The starting design was a 91-residue minibinder against a bacterial antibiotic biosynthesis monooxygenase. All structures and binding effects here were computed, and none was measured in the lab.

Target sequence: MTNVDVVEVTKFETRSGEEELFRRGMEAGLPILVRQEGYISHEFGTDLDQPLTYWLTVHWQTLQHHTEGFQKSADFQAFVANFRPYLTRPASLSHFSPE

Starting binder: SEEERFDLVMEALEAFEFFSFDLEDEIDNHPGKSKEERERKRKRLAKSYDSYIVRISEMINKGDEAEKILRKIISSIEDLLELFEEFLEEQ

Co-folded model of the target and the binder:
């Protein structure tokens, strides 16, 4: 079955000098993300233009799997707790449907 | 409706997160304190925010009504602000 997935795009801005701690935290938290109902795939990487900036993209089977399932769960807070200490701002988030 | 009230829960949680980061910024920029003292106070505030979020997440996972969760979020915001004010008064 070919899913018409929804792409979550999340931007993280990290504290100077704590980039490695952030990356380790994300890597430690990703097992929680990949177990979620509706999860399809993700990519995590550094922004090539903006220092201290990272991106996470996640493909979900439906928007509701992300917004109603994962984001409203205790698992989401456990996921975020791994890297939130190293952020300077709340992560910024958008969704889009691939054309 | 309960669905509409739960949308308010999510909006309140987002506002709480932005508020907590704003308070951290205020601590980081507080004049008259060393960098180390500002960092220590900032981390204490962040830890308190995290503990409130854990409790709120437990209520959500338990299936508590949205109105009860909203009241907890509001009281947690008020408590965090009080803690922040105590940190600033210790000059």
């Amino acid at each position: 079955m070919t899913n018409v997935d929804v792409v979550e795009v999340t931007k993280f801005e990290t504290r100077s000098g704590e980039e490695e701690l952030f990356r380790r935290g994300m890597e430690a938290g990703l097992p929680i993300l990949v177990r979620q109902e509706g999860y399809i795939s993700h990519e995590f990487g550094t922004d090539l233009d903006q220092p201290l900036t990272y991106w996470l993209t996640v493909h979900w089977q439906t928007l509701q799997h992300h917004t109603e399932g994962f984001q409203k769960s205790a698992d989401f807070q456990a996921f975020v707790a791994n890297f939130r200490p190293y952020l300077t701002r709340p992560a910024s988030l958008s969704h889009f449907s691939p054309e | 409706s309960e669905e509409e009230r739960f949308d308010l829960v999510m909006e309140a949680l987002e506002a709480f997160e932005f508020f907590s980061f704003d308070l951290e910024d205020e601590i980081d920029n507080h004049p008259g304190k060393s960098k180390e003292e500002r960092e220590r106070k900032r981390k204490r505030l962040a830890k308190s925010y995290d503990s409130y979020i854990v409790r709120i997440s437990e209520m959500i996972n338990k299936g508590d009504e949205a109105e009860k969760i909203l009241r907890k979020i509001i009281s947690s915001i008020e408590d965090l602000l009080e803690l922040f004010e105590e940190f600033l008064e210790e000059q």

The binder met the target with two helices. On helix 1, Phe6 and Met10 lay against target Lys72, Glu17 and Phe18 against Pro90, and Phe21 against Arg84 and the loop from Leu87 to Pro90. Binder Ser20 hydrogen-bonded to target Arg84, Glu24 formed salt bridges with Arg15 and Arg84, and Asp28 paired with Arg15. On helix 2, Tyr49 and Asp50 engaged target Arg84, while Ile53 and Ser57 rested on Gln77.

Each mutant was built from the reference, meaning the best design so far, and compared with it. All mutations were in the binder.

## Mutant 1: I60L

I60L, on helix 2, was predicted to be neutral, leaving the starting design as the reference. Isoleucine only grazed target Lys72, and leucine did the same. Swapping similar hydrophobic side chains at such a marginal contact apparently mattered little.

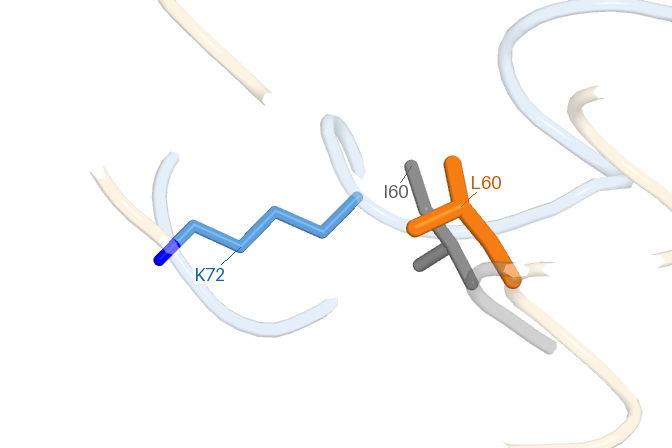
I60L beside target Lys72, with the old side chain in gray, the new one in orange and target residues in blue. In every panel, a dashed line is a polar contact in that particular model; the text follows the consensus of the predictions, so the two can differ.

## Mutant 2: Y49D

Y49D, also on helix 2, ranked lower and was dropped. Tyrosine had lain against target Arg84, whereas the aspartate mutant could not be placed reliably. An acid might seem a natural partner for arginine, but it probably could not replace the broad surface of the ring.

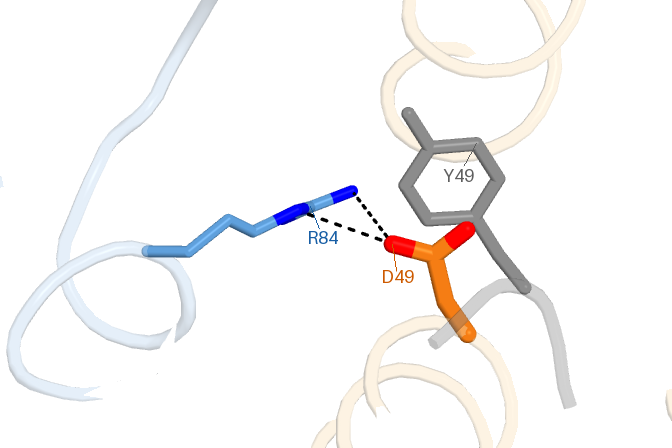
Y49D shown with target Arg84.

## Mutant 3: E24N+Y49W

E24N+Y49W, with one mutation on each helix, underperformed in silico and was discarded. Its docking was uncertain. Neutral asparagine could not reproduce the salt bridges from Glu24 to target Arg15 and Arg84, and tryptophan may have fitted Arg84 less well than tyrosine. Either could have been responsible.

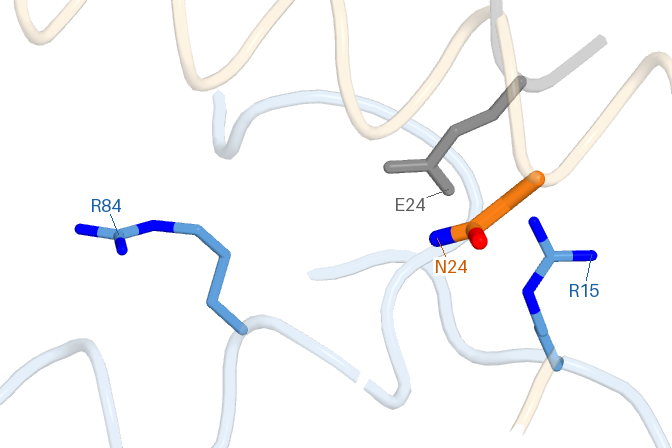
E24N shown with target Arg15 and Arg84.

## Mutant 4: I53A

I53A left the ranking about the same and was not kept. Shortening this helix 2 side chain reduced its contact with target Gln77 to a light touch, suggesting that the bulk of isoleucine contributed little.

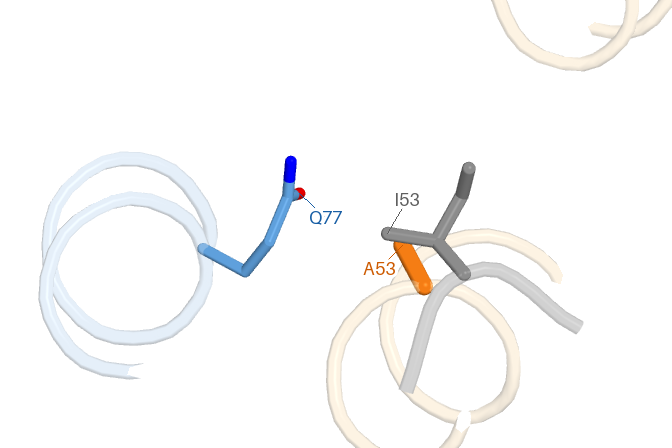
I53A shown with target Gln77.

## Mutant 5: M10F

M10F, on helix 1, was expected to neither help nor hurt, so methionine stayed. Both residues leaned against target Lys72. The hydrocarbon part of a lysine can support a flexible chain or a ring, and here either seemed adequate.

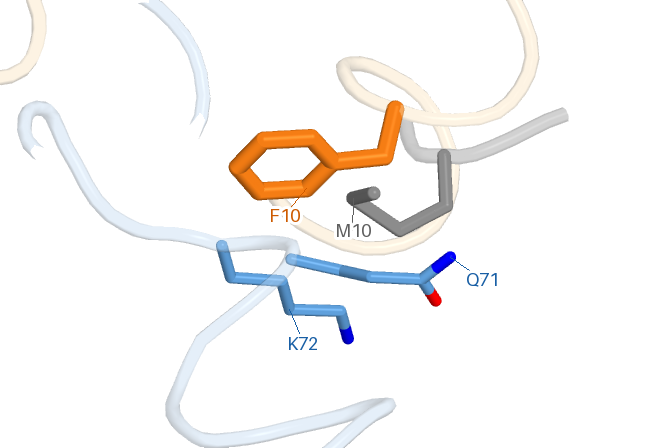
M10F shown with target Gln71 and Lys72.

## Mutant 6: D50P

D50P was predicted to bind better and became the reference. On helix 2, aspartate had formed a salt bridge with target Arg84; proline instead nestled against Ala81 and Pro85. Proline usually strains a helix, but its compact nonpolar ring may have suited this patch enough to offset both that and the lost charge pair.

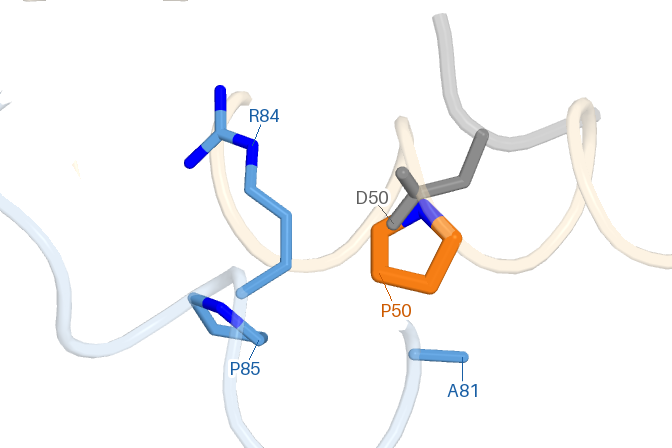
D50P shown with target Ala81, Arg84 and Pro85.

## Mutant 7: F21V

F21V, on helix 1, ranked far lower and was rejected. Phenylalanine had reached across target Arg84, Leu87, Thr88, Arg89 and Pro90, and with valine no dependable binding mode emerged. The short, branched side chain was probably unable to span this surface.

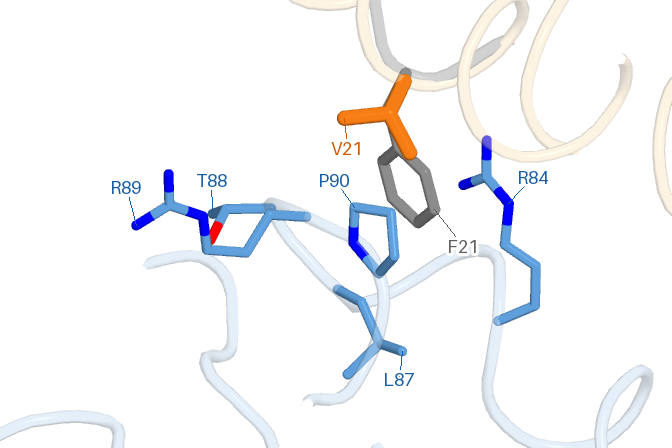
F21V overlaid on the earlier design's pose, with target Arg84, Leu87, Thr88, Arg89 and Pro90.

## Mutant 8: L13M+R42N

L13M+R42N was predicted to be strongly deleterious and was not retained. Leu13, on helix 1, had only brushed target Gln77. Arg42, on helix 2, had lain against target Arg15 despite their like charges and formed a salt bridge with Glu18. The mutant's placement was unreliable. Losing that bridge is a plausible cause, but neither mutation was tested alone.

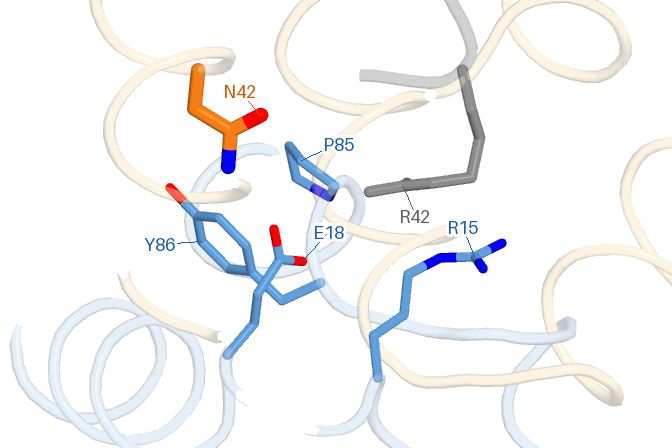
R42N overlaid on the earlier design's pose, with target Arg15, Glu18, Pro85 and Tyr86.

## Mutant 9: A15D

A15D, on helix 1, was predicted to bind worse, so alanine stayed. Neither residue touched the target consistently, and the only other change, binder Glu39 no longer lying near like-charged target Glu18, does not explain the result. Aspartate is a poorer helix former and may have unsettled the binder itself.

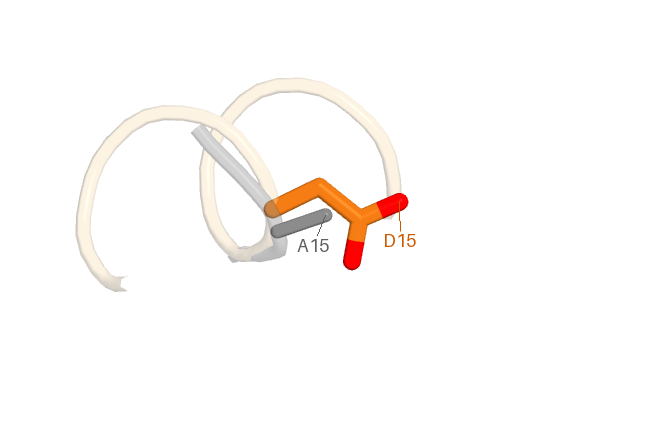
A15D, with no target residue close enough to be drawn.

## Mutant 10: F18H+E26K

F18H+E26K performed about as well as the reference in silico and was not adopted. On helix 1, histidine preserved the contact that Phe18 had made with target Pro90, perhaps because it also offers a flat ring. Position 26 had no lasting target contact with either charge. Binder Phe6 lost touch with target Lys72.

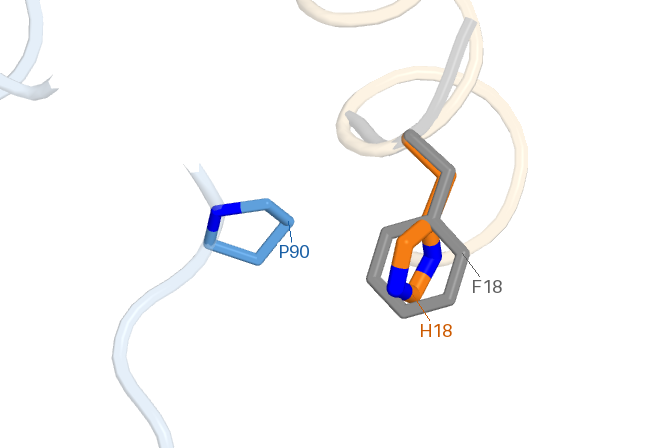
F18H shown with target Pro90.

## Mutant 11: I53Y

I53Y was expected to hurt binding and was set aside. Tyrosine kept the contact with target Gln77 and added Phe76, while binder Lys47 reached Pro85 and Val54 reached Gln77. However, binder Phe6 left target Lys72, and Ser57 left Ala74. Since alanine had been tolerated here, the large ring may have pushed helix 2 into a less favorable position.

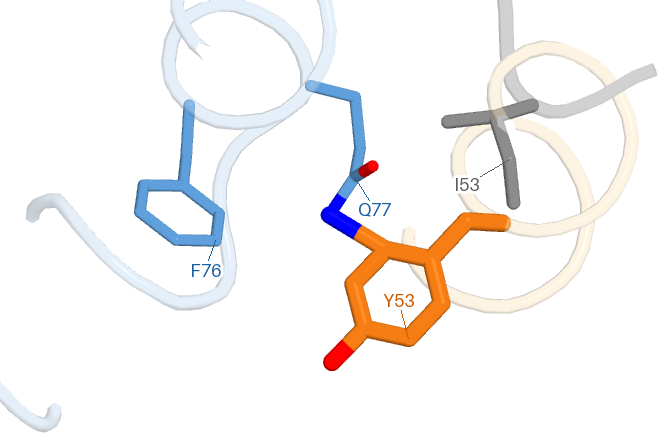
I53Y shown with target Phe76 and Gln77.

## Mutant 12: E17K

With E17K, on helix 1, predicted binding was much worse, and the reference stood. Glutamate had rested against target Pro90, but the lysine mutant had no trustworthy docked structure. A positive charge may have been unwelcome near target Arg84 and Arg89.

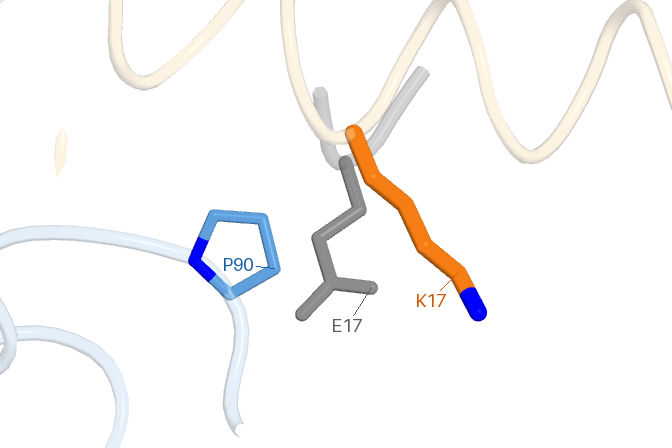
E17K shown with target Pro90.

## Mutant 13: F21W

F21W underperformed in silico and was dropped. The model could not settle how the mutant sat against target Arg84 and the Leu87 to Pro90 loop, which phenylalanine had covered. The penalty was smaller than with valine, suggesting that an aromatic ring helped but that its size and shape also mattered.

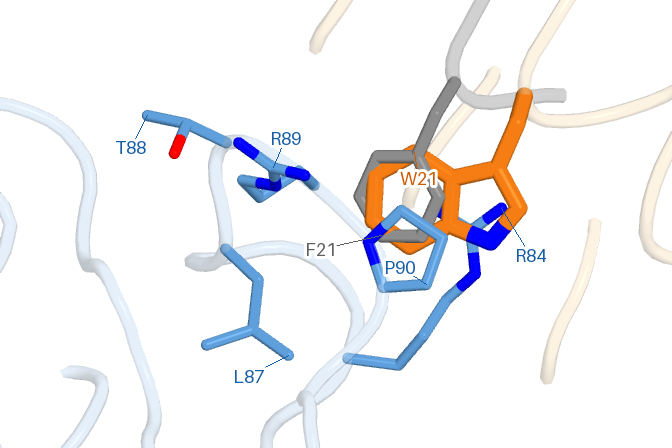
F21W shown with target Arg84, Leu87, Thr88, Arg89 and Pro90.

## Mutant 14: A46V

The predicted effect of A46V, on helix 2, was neutral, and it was not carried forward. Alanine and valine both touched target Pro85. There seemed to be room for a slightly larger nonpolar group, with no evident reward.

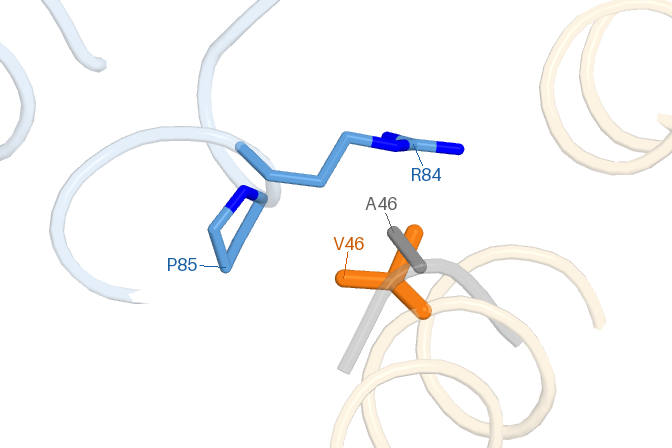
A46V shown with target Arg84 and Pro85.

## Mutant 15: K41F

K41F ranked level with the reference, which stayed in place. Neither lysine nor phenylalanine at this helix 2 position made a persistent target contact, so the added hydrophobic surface presumably had nothing on the target to cover.

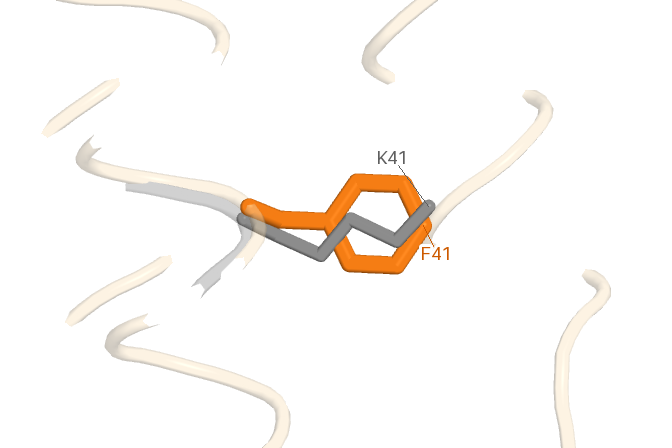
K41F, with no target residue within drawing range.

## Mutant 16: E17Y

E17Y outperformed the reference by a wide margin in silico and replaced it. Where glutamate had met only target Pro90, tyrosine lay against Val80, Arg84 and Pro90 and hydrogen-bonded to the backbone of Ala91. The ring probably filled a largely nonpolar patch while its hydroxyl found a polar partner, a combination that neither glutamate nor lysine offered.

Other contacts shifted too. Binder Leu13 settled against target Gln77, Ile53 against Ala81 and Ile60 against Ala74, while Phe6 lost Lys72 and Ser57 loosened from Ala74.

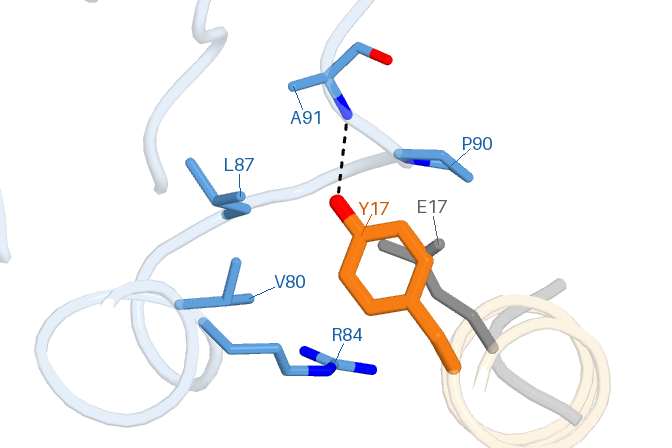
E17Y shown with target Val80, Arg84, Leu87, Pro90 and Ala91.

## Mutant 17: D7P+L13E

D7P+L13E, both on helix 1, ranked far lower and was discarded. In the reference, Asp7 formed a salt bridge with target Lys72, which proline lost. Glu13 still touched target Gln77, but put a charge where leucine had been. The lost bridge, helix distortion and a partly buried acid could each have contributed.

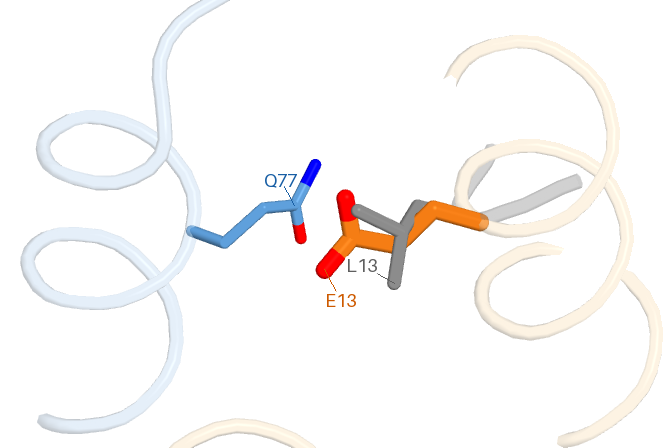
L13E shown with target Gln77.

## Mutant 18: M10V+A46W

M10V+A46W was expected to hurt binding severely and was rejected. Val10 still met target Lys72, and Trp46 added Arg84 to the Pro85 contact of alanine. Binder Ile53 lost target Gln77, and Glu39 no longer lay near Glu18. Tryptophan may have crowded the interface, or valine may have been too short at position 10; their effects could not be separated.

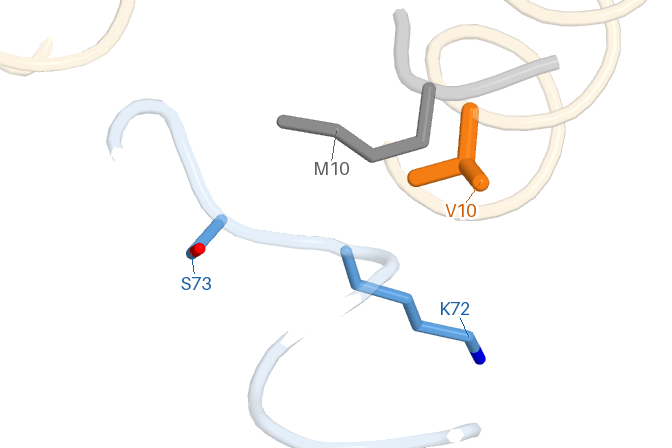
M10V shown with target Lys72 and Ser73.

## Mutant 19: V54L+S57A

V54L+S57A, on helix 2, was predicted to be beneficial and became the reference. Val54 had lacked a stable target contact, whereas leucine reached target Ala78 and Ala81. Ser57 had only skimmed target Ala74 and Gln77, whereas alanine sat against Ala74. Binder Ile53 lost its contact with Ala81. Both new residues favor helices and plausibly suited this alanine-rich surface, although the credit belongs to the pair.

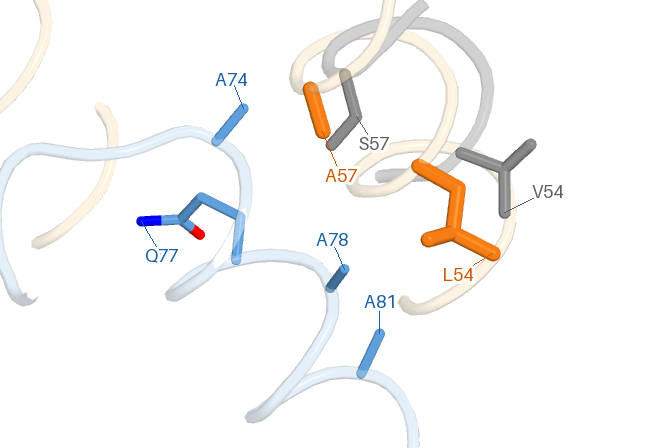
V54L+S57A shown with target Ala74, Gln77, Ala78 and Ala81.

## What the predictions favor

The best design carried E17Y+D50P+V54L+S57A. It ranked far higher than the starting design, and its interface was modelled with confidence.

Final binder: SEEERFDLVMEALEAFYFFSFDLEDEIDNHPGKSKEERERKRKRLAKSYPSYILRIAEMINKGDEAEKILRKIISSIEDLLELFEEFLEEQ

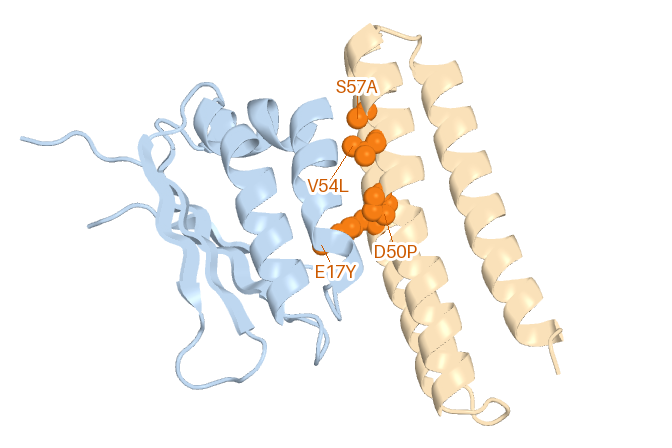
The final complex, with the target in pale blue, the binder in pale orange and side chains that differ from the start as orange spheres.

The predictions favored aromatic rings around target Arg84 and the loop containing Pro90. Binder position 17 did best with tyrosine, which combined packing with a backbone hydrogen bond to Ala91. Position 21 preferred phenylalanine to smaller or larger replacements, and position 49 preferred tyrosine to aspartate.

Along the target's Ala74 to Pro85 stretch, small to medium nonpolar side chains were favored: alanine or valine at binder position 46, proline at 50, isoleucine or alanine at 53, and leucine at 54 together with alanine at 57. The best design also kept salt bridges from binder Asp7 to target Lys72, Glu24 to Arg15 and Arg84, Asp28 to Arg15, and Arg42 to Glu18, though none was tested in isolation.

The predictions argued against lysine at binder position 17, aspartate at 15 and tyrosine at 53. Extra bulk was no general remedy, since mutants with large rings at 46 or 53 gained contacts yet ranked lower.